The target was a HIT domain-containing protein from the archaeon Cuniculiplasma, and the sequence used may represent just one domain of it. The binding site combined its partly helical N-terminal stretch with several loops, offering a mix of hydrophobic and charged side chains. The binder was a helical miniprotein of 93 residues.

Target sequence: MVSLLEKCVFCSNVVTGKDAHIFYRTSTVIGFMDKYPVEEGHVLIIPSKHYENIFDIDSEVYLEIQQAAKKIASVLRDVFEADGINIGQNNGECARQMVMHYHLHIIPRHCGREIGWNRLQQSEEELENDCRRIEKRLNEINNID

Starting binder sequence: SRERLRRAFEIRISMFNEMLGYLSKYLRLSEEDVRELREAALASREEFEEAAERIIALAKDEKEKNRVEDLLIMIYQGAERALRILEEERRNN

In silico complex, binder last:
């Protein structure tokens, strides 16, 4: 238990692939399902290397994350039939950054639903199913033109 | 400033309580379990480790155990950050 309390949960479980629902991975960028989503299809994009937030992340890695986010947002809109997409990041203590590993949120939103930050209790099976739908659509887009 | 540190502390405690609430709902913890875990996280690393081991033992399988461990890590780190802010406030008084 002692060594567990000091580790970064993203490095330990997402970068390693040990315990994550990953739909997108390059040598520098990982896209995966938020296990504590505010909406179905809520995802996170992180660098493979540990940076705490926007203030210490390498600029080239930051740009790669934004490029991936643009593509992923389009996929989420299609897969979840979203009316809109929220993209956000929390950088620093007073901005409510929870995990001290840079992460970008992408959240599908629907008209007629409250826009909120209350977390859903999605099962591992639901997360995996949504993850595979996103991955499949990303692969289809990469094979078009 | 002291006001800025107090606001930062309040934000971190709010986040800590949110994650604790999520864990409570996830495992259907009793109010006593939640109170004990909250108190331990704000008391010491050793007390938290003891309480956390009891909470981990409630997990039904390996997937649930992994989720509980991650939540406990985030809860502890949230408490640690809040306490660090409080200590900084005391030094500036």
């Amino acid at each position: 238990m002692v060594s567990l309390l000091e580790k970064c949960v993203f490095c330990s479980n997402v970068v390693t692939g040990k315990d994550a629902h990953i739909f997108y991975r390059t040598s520098t960028v990982i896209g995966f399902m938020d296990k504590y989503p505010v909406e179905e299809g809520h995802v996170l994009i992180i660098p493979s290397k540990h940076y705490e937030n926007i203030f210490d992340i390498d600029s080239e890695v930051y740009l790669e994350i934004q490029q991936a986010a643009k593509k992923i947002a389009s996929v989420l809109r299609d897969v979840f039939e979203a009316d809109g997409i929220n993209i956000g990041q929390n950088n620093g203590e007073c901005a409510r950054q929870m995990v001290m590993h840079y992460h970008l949120h992408i959240i599908p939103r629907h008209c007629g639903r409250e826009i909120g930050w209350n977390r859903l209790q999605q099962s591992e099976e639901e997360l995996e199913n949504d993850c595979r739908r996103i991955e499949k659509r990303l692969n289809e887009i990469n094979n078009i033109d | 400033s002291r006001e800025r540190l107090r606001r930062a502390f309040e934000i971190r405690i709010s986040m800590f309580n949110e994650m604790l609430g999520y864990l409570s709902k996830y495992l259907r913890l009793s109010e006593e379990d939640v109170r004990e875990l909250r108190e331990a996280a704000l008391a010491s690393r050793e007390e938290f480790e003891e309480a956390a081991e009891r909470i981990i033992a409630l997990a039904k399988d390996e997937k649930e155990k992994n989720r509980v461990e991650d939540l406990l890590i985030m809860i502890y780190q949230g408490a640690e950050r809040a306490l660090r802010i409080l200590e900084e406030e005391r030094r500036n008084n």

Every structure and every effect on binding described here came from a model that predicts and scores interfaces, and none was measured.

The first step was Y22I+Y76M. Binder Y22, on helix 1, lay against target Y36, R119 and Q121 and hydrogen-bonded to the backbone of L120, while binder Y76, on helix 4, rested on target L5. The pair came out behind the starting design in the prediction. Methionine still reached L5, but isoleucine kept only Y36 and R119. Losing the tyrosine's reach and hydrogen bond may have hurt, though either substitution could have been responsible.

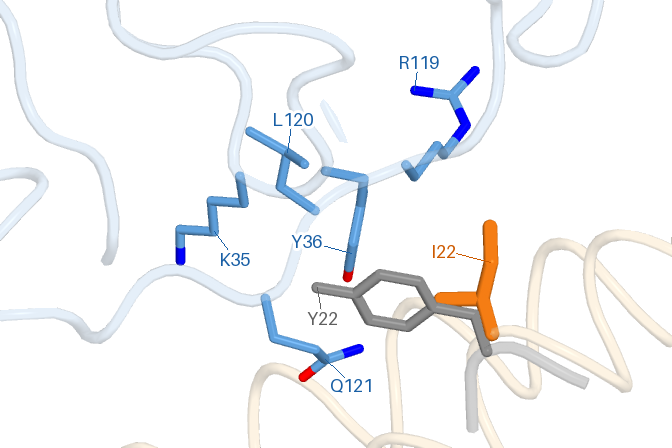
Y22I near target Y36, R119, L120 and Q121, with the old side chain in gray, the new one in orange and target residues in blue. Throughout, dashed lines are the polar contacts of just the one model drawn; some don't hold up in repeat predictions, and the text doesn't count them.

Next came D70E+G78H, both on helix 4. Binder D70 hydrogen-bonded to target N13 and sat near the like charge of D19, and G78 had no lasting contact. This variant was superior by the score and became the best design so far. Glutamate kept N13 and added a salt bridge to target K35, a hydrogen bond to Y36 and packing on V9 and Y36. Histidine lay against target M98 and hydrogen-bonded to its backbone. Both longer side chains apparently bridged gaps, so the credit could not be divided.

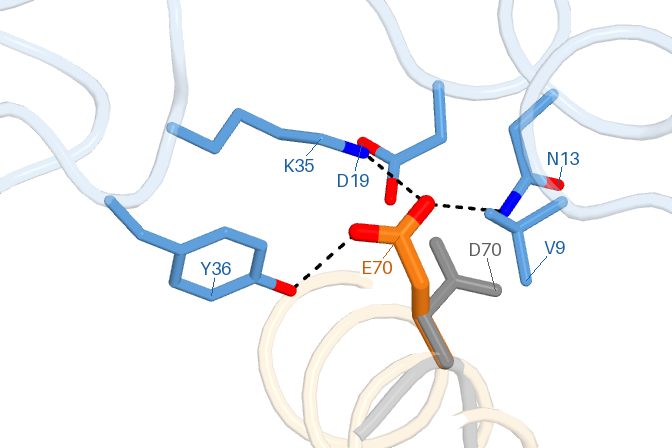
D70E with target V9, N13, D19, K35 and Y36.

Y22L+H78Y followed. Binder Y22 now hydrogen-bonded to target K35, L120 and Q121 besides its packing, and H78 held target M98. The prediction put this pair behind. Tyrosine at 78 found target E93 and the Q97 backbone while staying on M98, but leucine at 22 made no hydrogen bonds. As with isoleucine, an aliphatic side chain seemed a poor replacement for Y22, although again it was not tested alone.

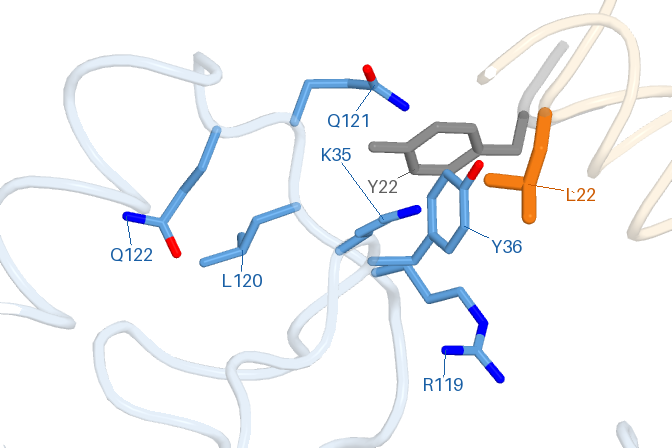
Y22L with target K35, Y36, R119, L120 and Q121.

In M19E+E49P, binder M19 had been touching target M98 and R119, and E49, on helix 3, target V2 and L5. The result was about level with the best design so far, which was kept. Glutamate at 19 formed a salt bridge with R119, and proline retained only V2. The new charge pair may have offset the lost packing.

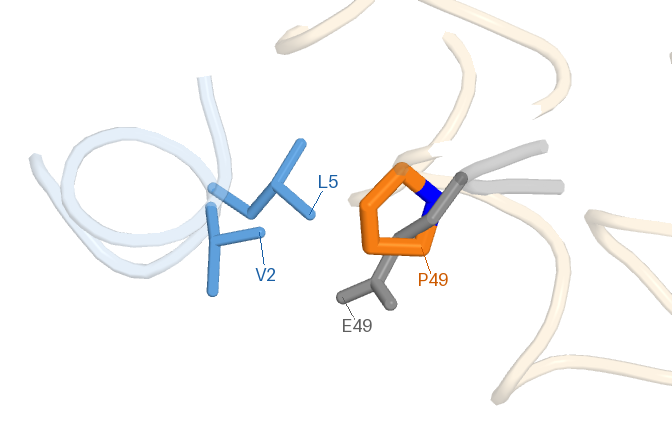
E49P beside target V2 and L5.

I73V removed one carbon from a helix 4 residue that sat against target L4, L5 and V9. It came out ahead in the prediction and was carried forward. Valine touched the same residues, so the contacts offered no explanation. Perhaps the smaller side chain fitted this hydrophobic patch more comfortably.

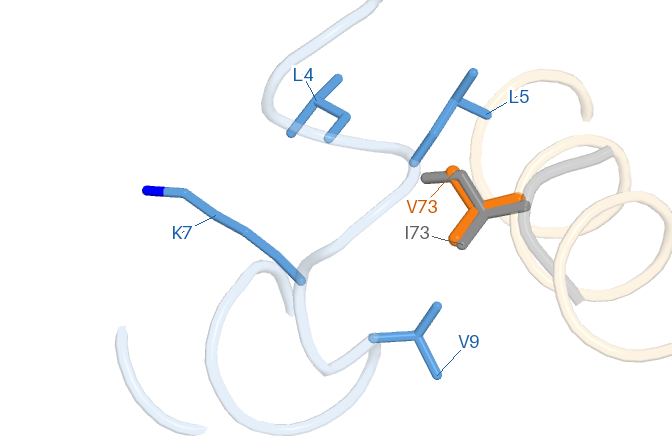
I73V among target L4, L5, K7 and V9.

The next step was R12A+E70D. Binder R12 formed a salt bridge with target E93, and E70 linked target N13, K35 and Y36. The variant was inferior by the score. Alanine lost touch with the target, while aspartate kept N13 but paired with K7 in place of K35 and lost the Y36 hydrogen bond. That suggested glutamate's extra length mattered, with the caveat that position 12 had changed too.

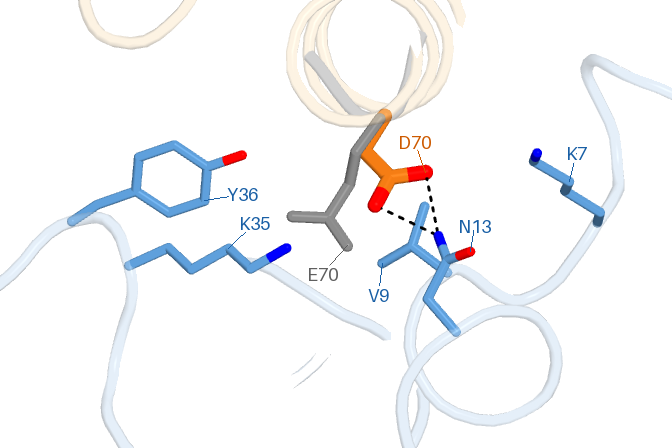
E70D with target K7, V9, N13, K35 and Y36.

R12L+R67Y replaced two binder arginines. R12 paired with target E93, while R67 paired with target E124 and lay along Y36 and the similarly charged K35. This design came out behind in the prediction. Leucine still touched E93, and tyrosine kept R67's neighbors and hydrogen-bonded to the K35 backbone, but both salt bridges were gone. Relieving the repulsion with K35 was apparently not enough to compensate.

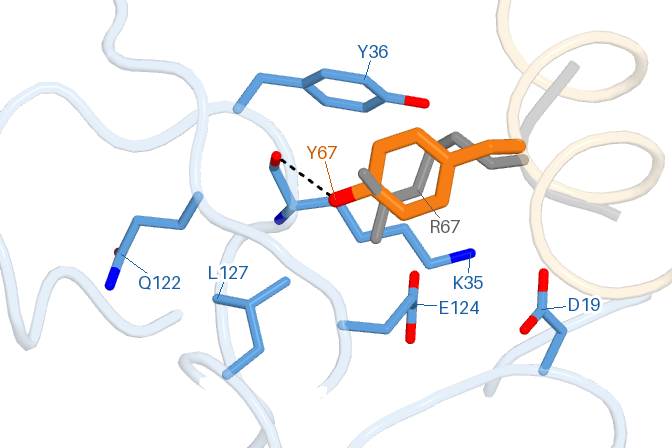
R67Y near target K35, Y36 and E124.

Y76A cut back the binder tyrosine resting on target L5. By the score, it was inferior. Alanine still touched L5, while the helix 3 contacts shifted: binder R45 moved its packing from target E6 to L5, F48 left L5, and E49 left V2. The ring may have helped seat the target's N-terminal stretch, which would also fit the earlier result with methionine.

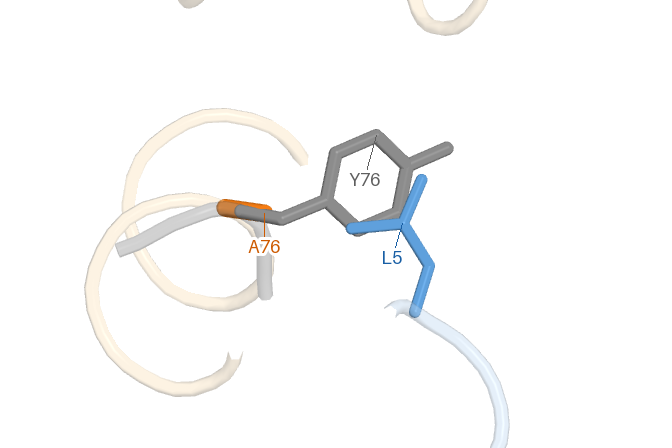
Y76A beside target L5.

Then came I11V+R81N. Binder I11 lay against target C94 and R96, and R81 formed a salt bridge with target E93. The pair fell behind in the prediction. Valine reached only C94, and asparagine made no stable contact. Both side chains were probably too short, though their separate effects were unknown.

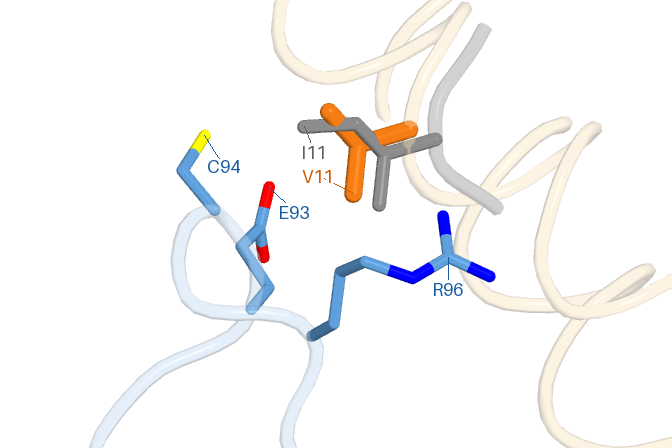
I11V with target E93, C94 and R96.

K25A shortened a helix 1 lysine that leaned on target Q121. The score was essentially unchanged, and the substitution was not adopted at this step. Alanine only grazed Q121, suggesting that the lysine's contact contributed little.

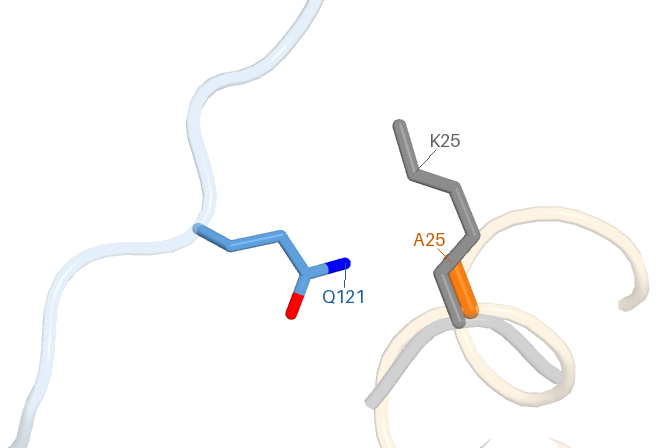
K25A next to target Q121.

I11F put an aromatic ring where binder isoleucine met target C94 and R96. It came out far behind in the prediction. Phenylalanine kept C94 and lost R96, a small change for so large a drop. The rigid ring may simply have been the wrong shape for this spot.

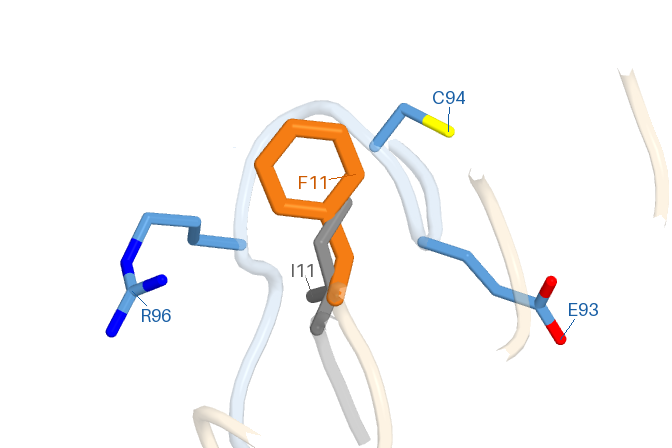
I11F with target E93, C94 and R96.

R12K+M74N altered the binder arginine paired with target E93 and the methionine lying on target V9 and Y36. It was far inferior by the score. Lysine touched E93 without a salt bridge, and asparagine only brushed V9 and V99. Placing a short polar group in hydrophobic surroundings was a plausible cause, although the lysine could not be cleared.

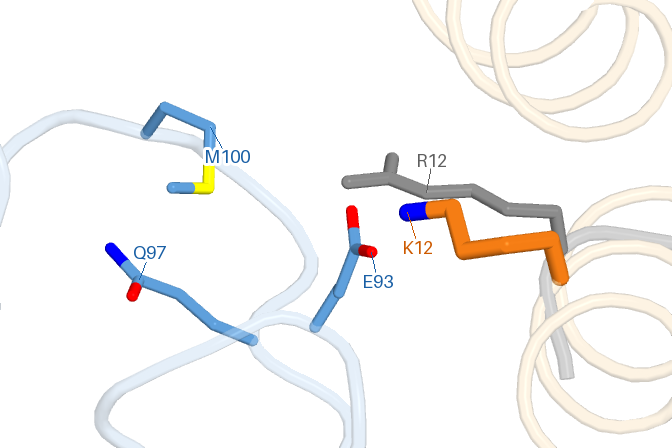
R12K with target E93, Q97 and M100.

In A52Y+M74Y, binder A52 had scarcely reached target M1, and M74 again started on target V9 and Y36. The prediction was roughly a tie, so neither substitution was kept. Tyrosine at 52 stayed marginal, while tyrosine at 74 lay against V9 and V99. Position 74 therefore seemed to accept another large, mostly hydrophobic side chain.

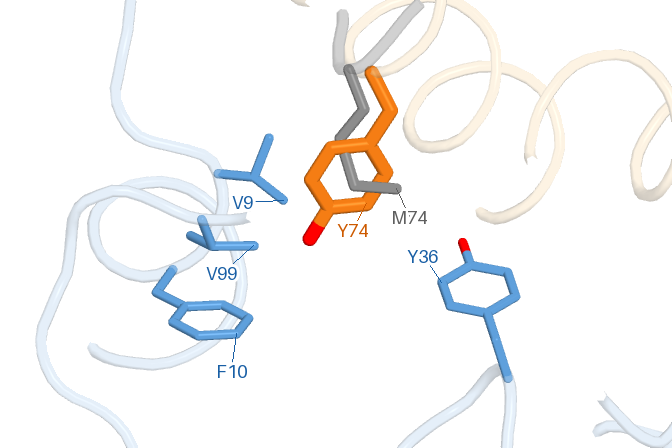
M74Y among target V9, F10, Y36 and V99.

R12S+K25A changed the binder residues paired with target E93 and leaning on target Q121. This step was superior by the score and gave a new best design so far. Both small side chains made only glancing contact, and elsewhere binder M19 gained target Y36. Since K25A alone had been neutral on the same background, serine was the likely source of the gain, for reasons the contacts left unclear. The R12 salt bridge was evidently dispensable, which cast suspicion on the partner substitutions in the earlier position 12 variants.

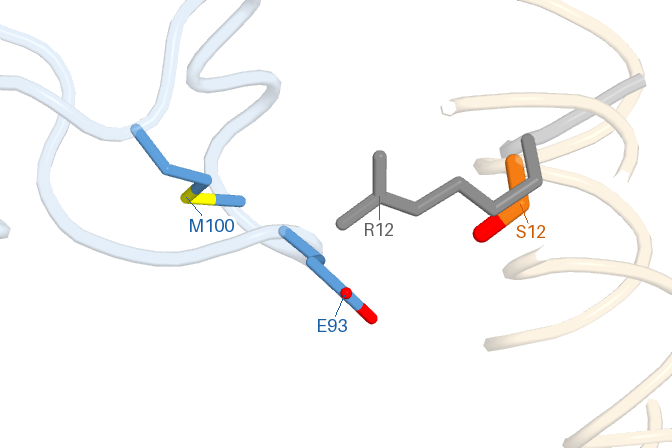
R12S near target E93 and M100.

A52E+R81K came next. Binder A52 lay at the fringe of target M1, and R81 touched target M100 and formed a salt bridge with E93. The design scored about even and was set aside. Glutamate made no lasting contact, and lysine kept only packing on E93. A long basic side chain at 81 may have been sufficient, even without a steady salt bridge.

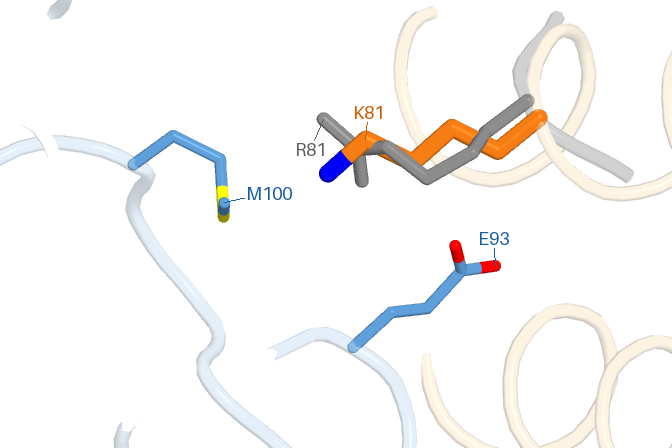
R81K with target E93 and M100.

M19Y replaced the binder methionine lying against target Y36 and M98. The prediction placed it far behind. Tyrosine kept only M98, and neighboring binder Y22 lost its hydrogen bonds to target K35, L120 and Q121. The bulky ring probably disturbed that network, whereas the slimmer glutamate tried earlier had cost Y22 only its K35 bond.

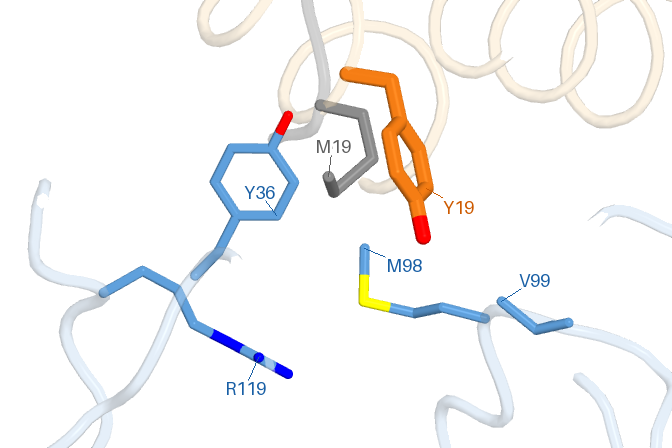
M19Y among target Y36, M98, V99 and R119.

F48L trimmed a helix 3 ring that touched target L5. It neither gained nor lost appreciably by the score and was not kept. Leucine hardly reached L5, so this particular contact appeared to matter little.

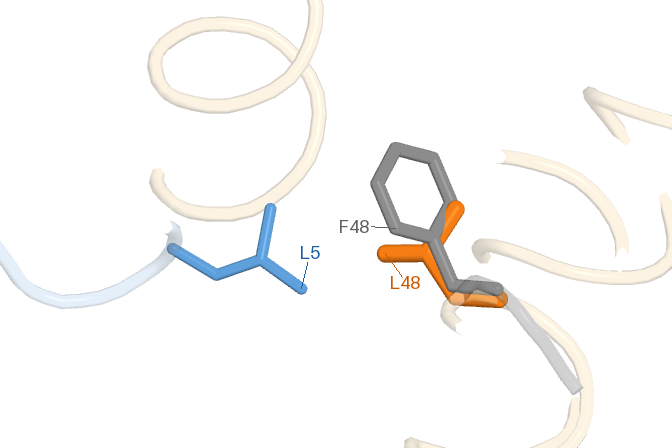
F48L beside target L5.

In E18Q+L72K, binder E18 had formed salt bridges with target R96 and R119, and L72 had rested on target M1. The pair was inferior by the score. Glutamine only skimmed M98, W117 and R119, lysine made no stable contact, and binder R45 lost its salt bridge to target E6. Removing a negative charge between arginines was a likely cost, but the lysine may have contributed as well.

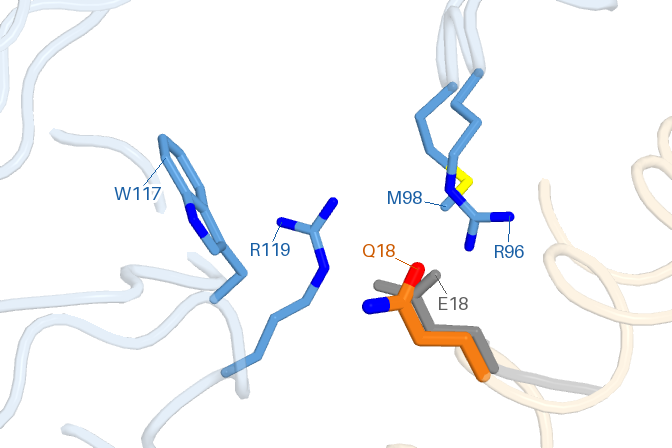
E18Q with target R96, M98, W117 and R119.

The best design overall carried R12S+K25A+D70E+I73V+G78H. It came out far ahead of the starting design in the prediction, with a confidently modelled interface.

Final binder sequence: SRERLRRAFEISISMFNEMLGYLSAYLRLSEEDVRELREAALASREEFEEAAERIIALAKDEKEKNRVEELLVMIYQHAERALRILEEERRNN

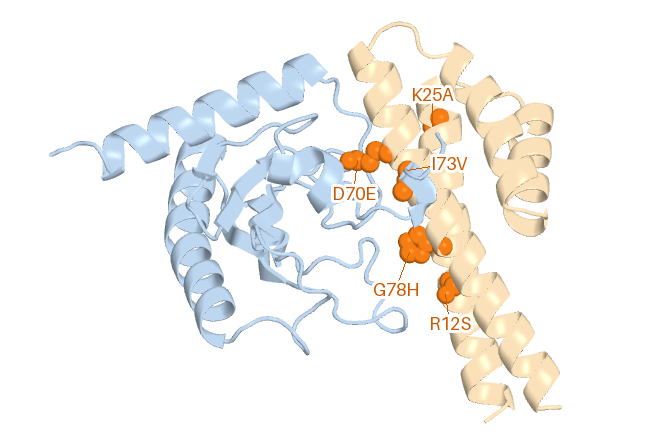
The final complex, with the target in pale blue, the binder in pale orange and the side chains that differ from the start as orange spheres.

Taken together, the predictions favored an interface carried mainly by binder helices 1 and 4. On helix 4, they favored glutamate at 70 to reach target N13, K35 and Y36, together with histidine at 78 against the M98 backbone. The target's hydrophobic patch around L4, L5 and V9 was best served by a compact valine at 73, a large hydrophobic residue at 74 and tyrosine at 76. On helix 1, the preferred residues were isoleucine at 11 against target C94, serine at 12, methionine at 19 against Y36 and M98, and tyrosine at 22 for its hydrogen bonds to the target backbone.

Paired substitutions gave more tentative support to an acid at binder position 18, facing target R96 and R119, and to long basic residues at 67 and 81, facing E124 and E93. Positions 25, 48 and 52 looked permissive. The clearest things to avoid for predicted binding were aromatic rings at 11 and 19 and alanine at 76, followed, less certainly, by aliphatic residues at 22 and a short polar residue at 74.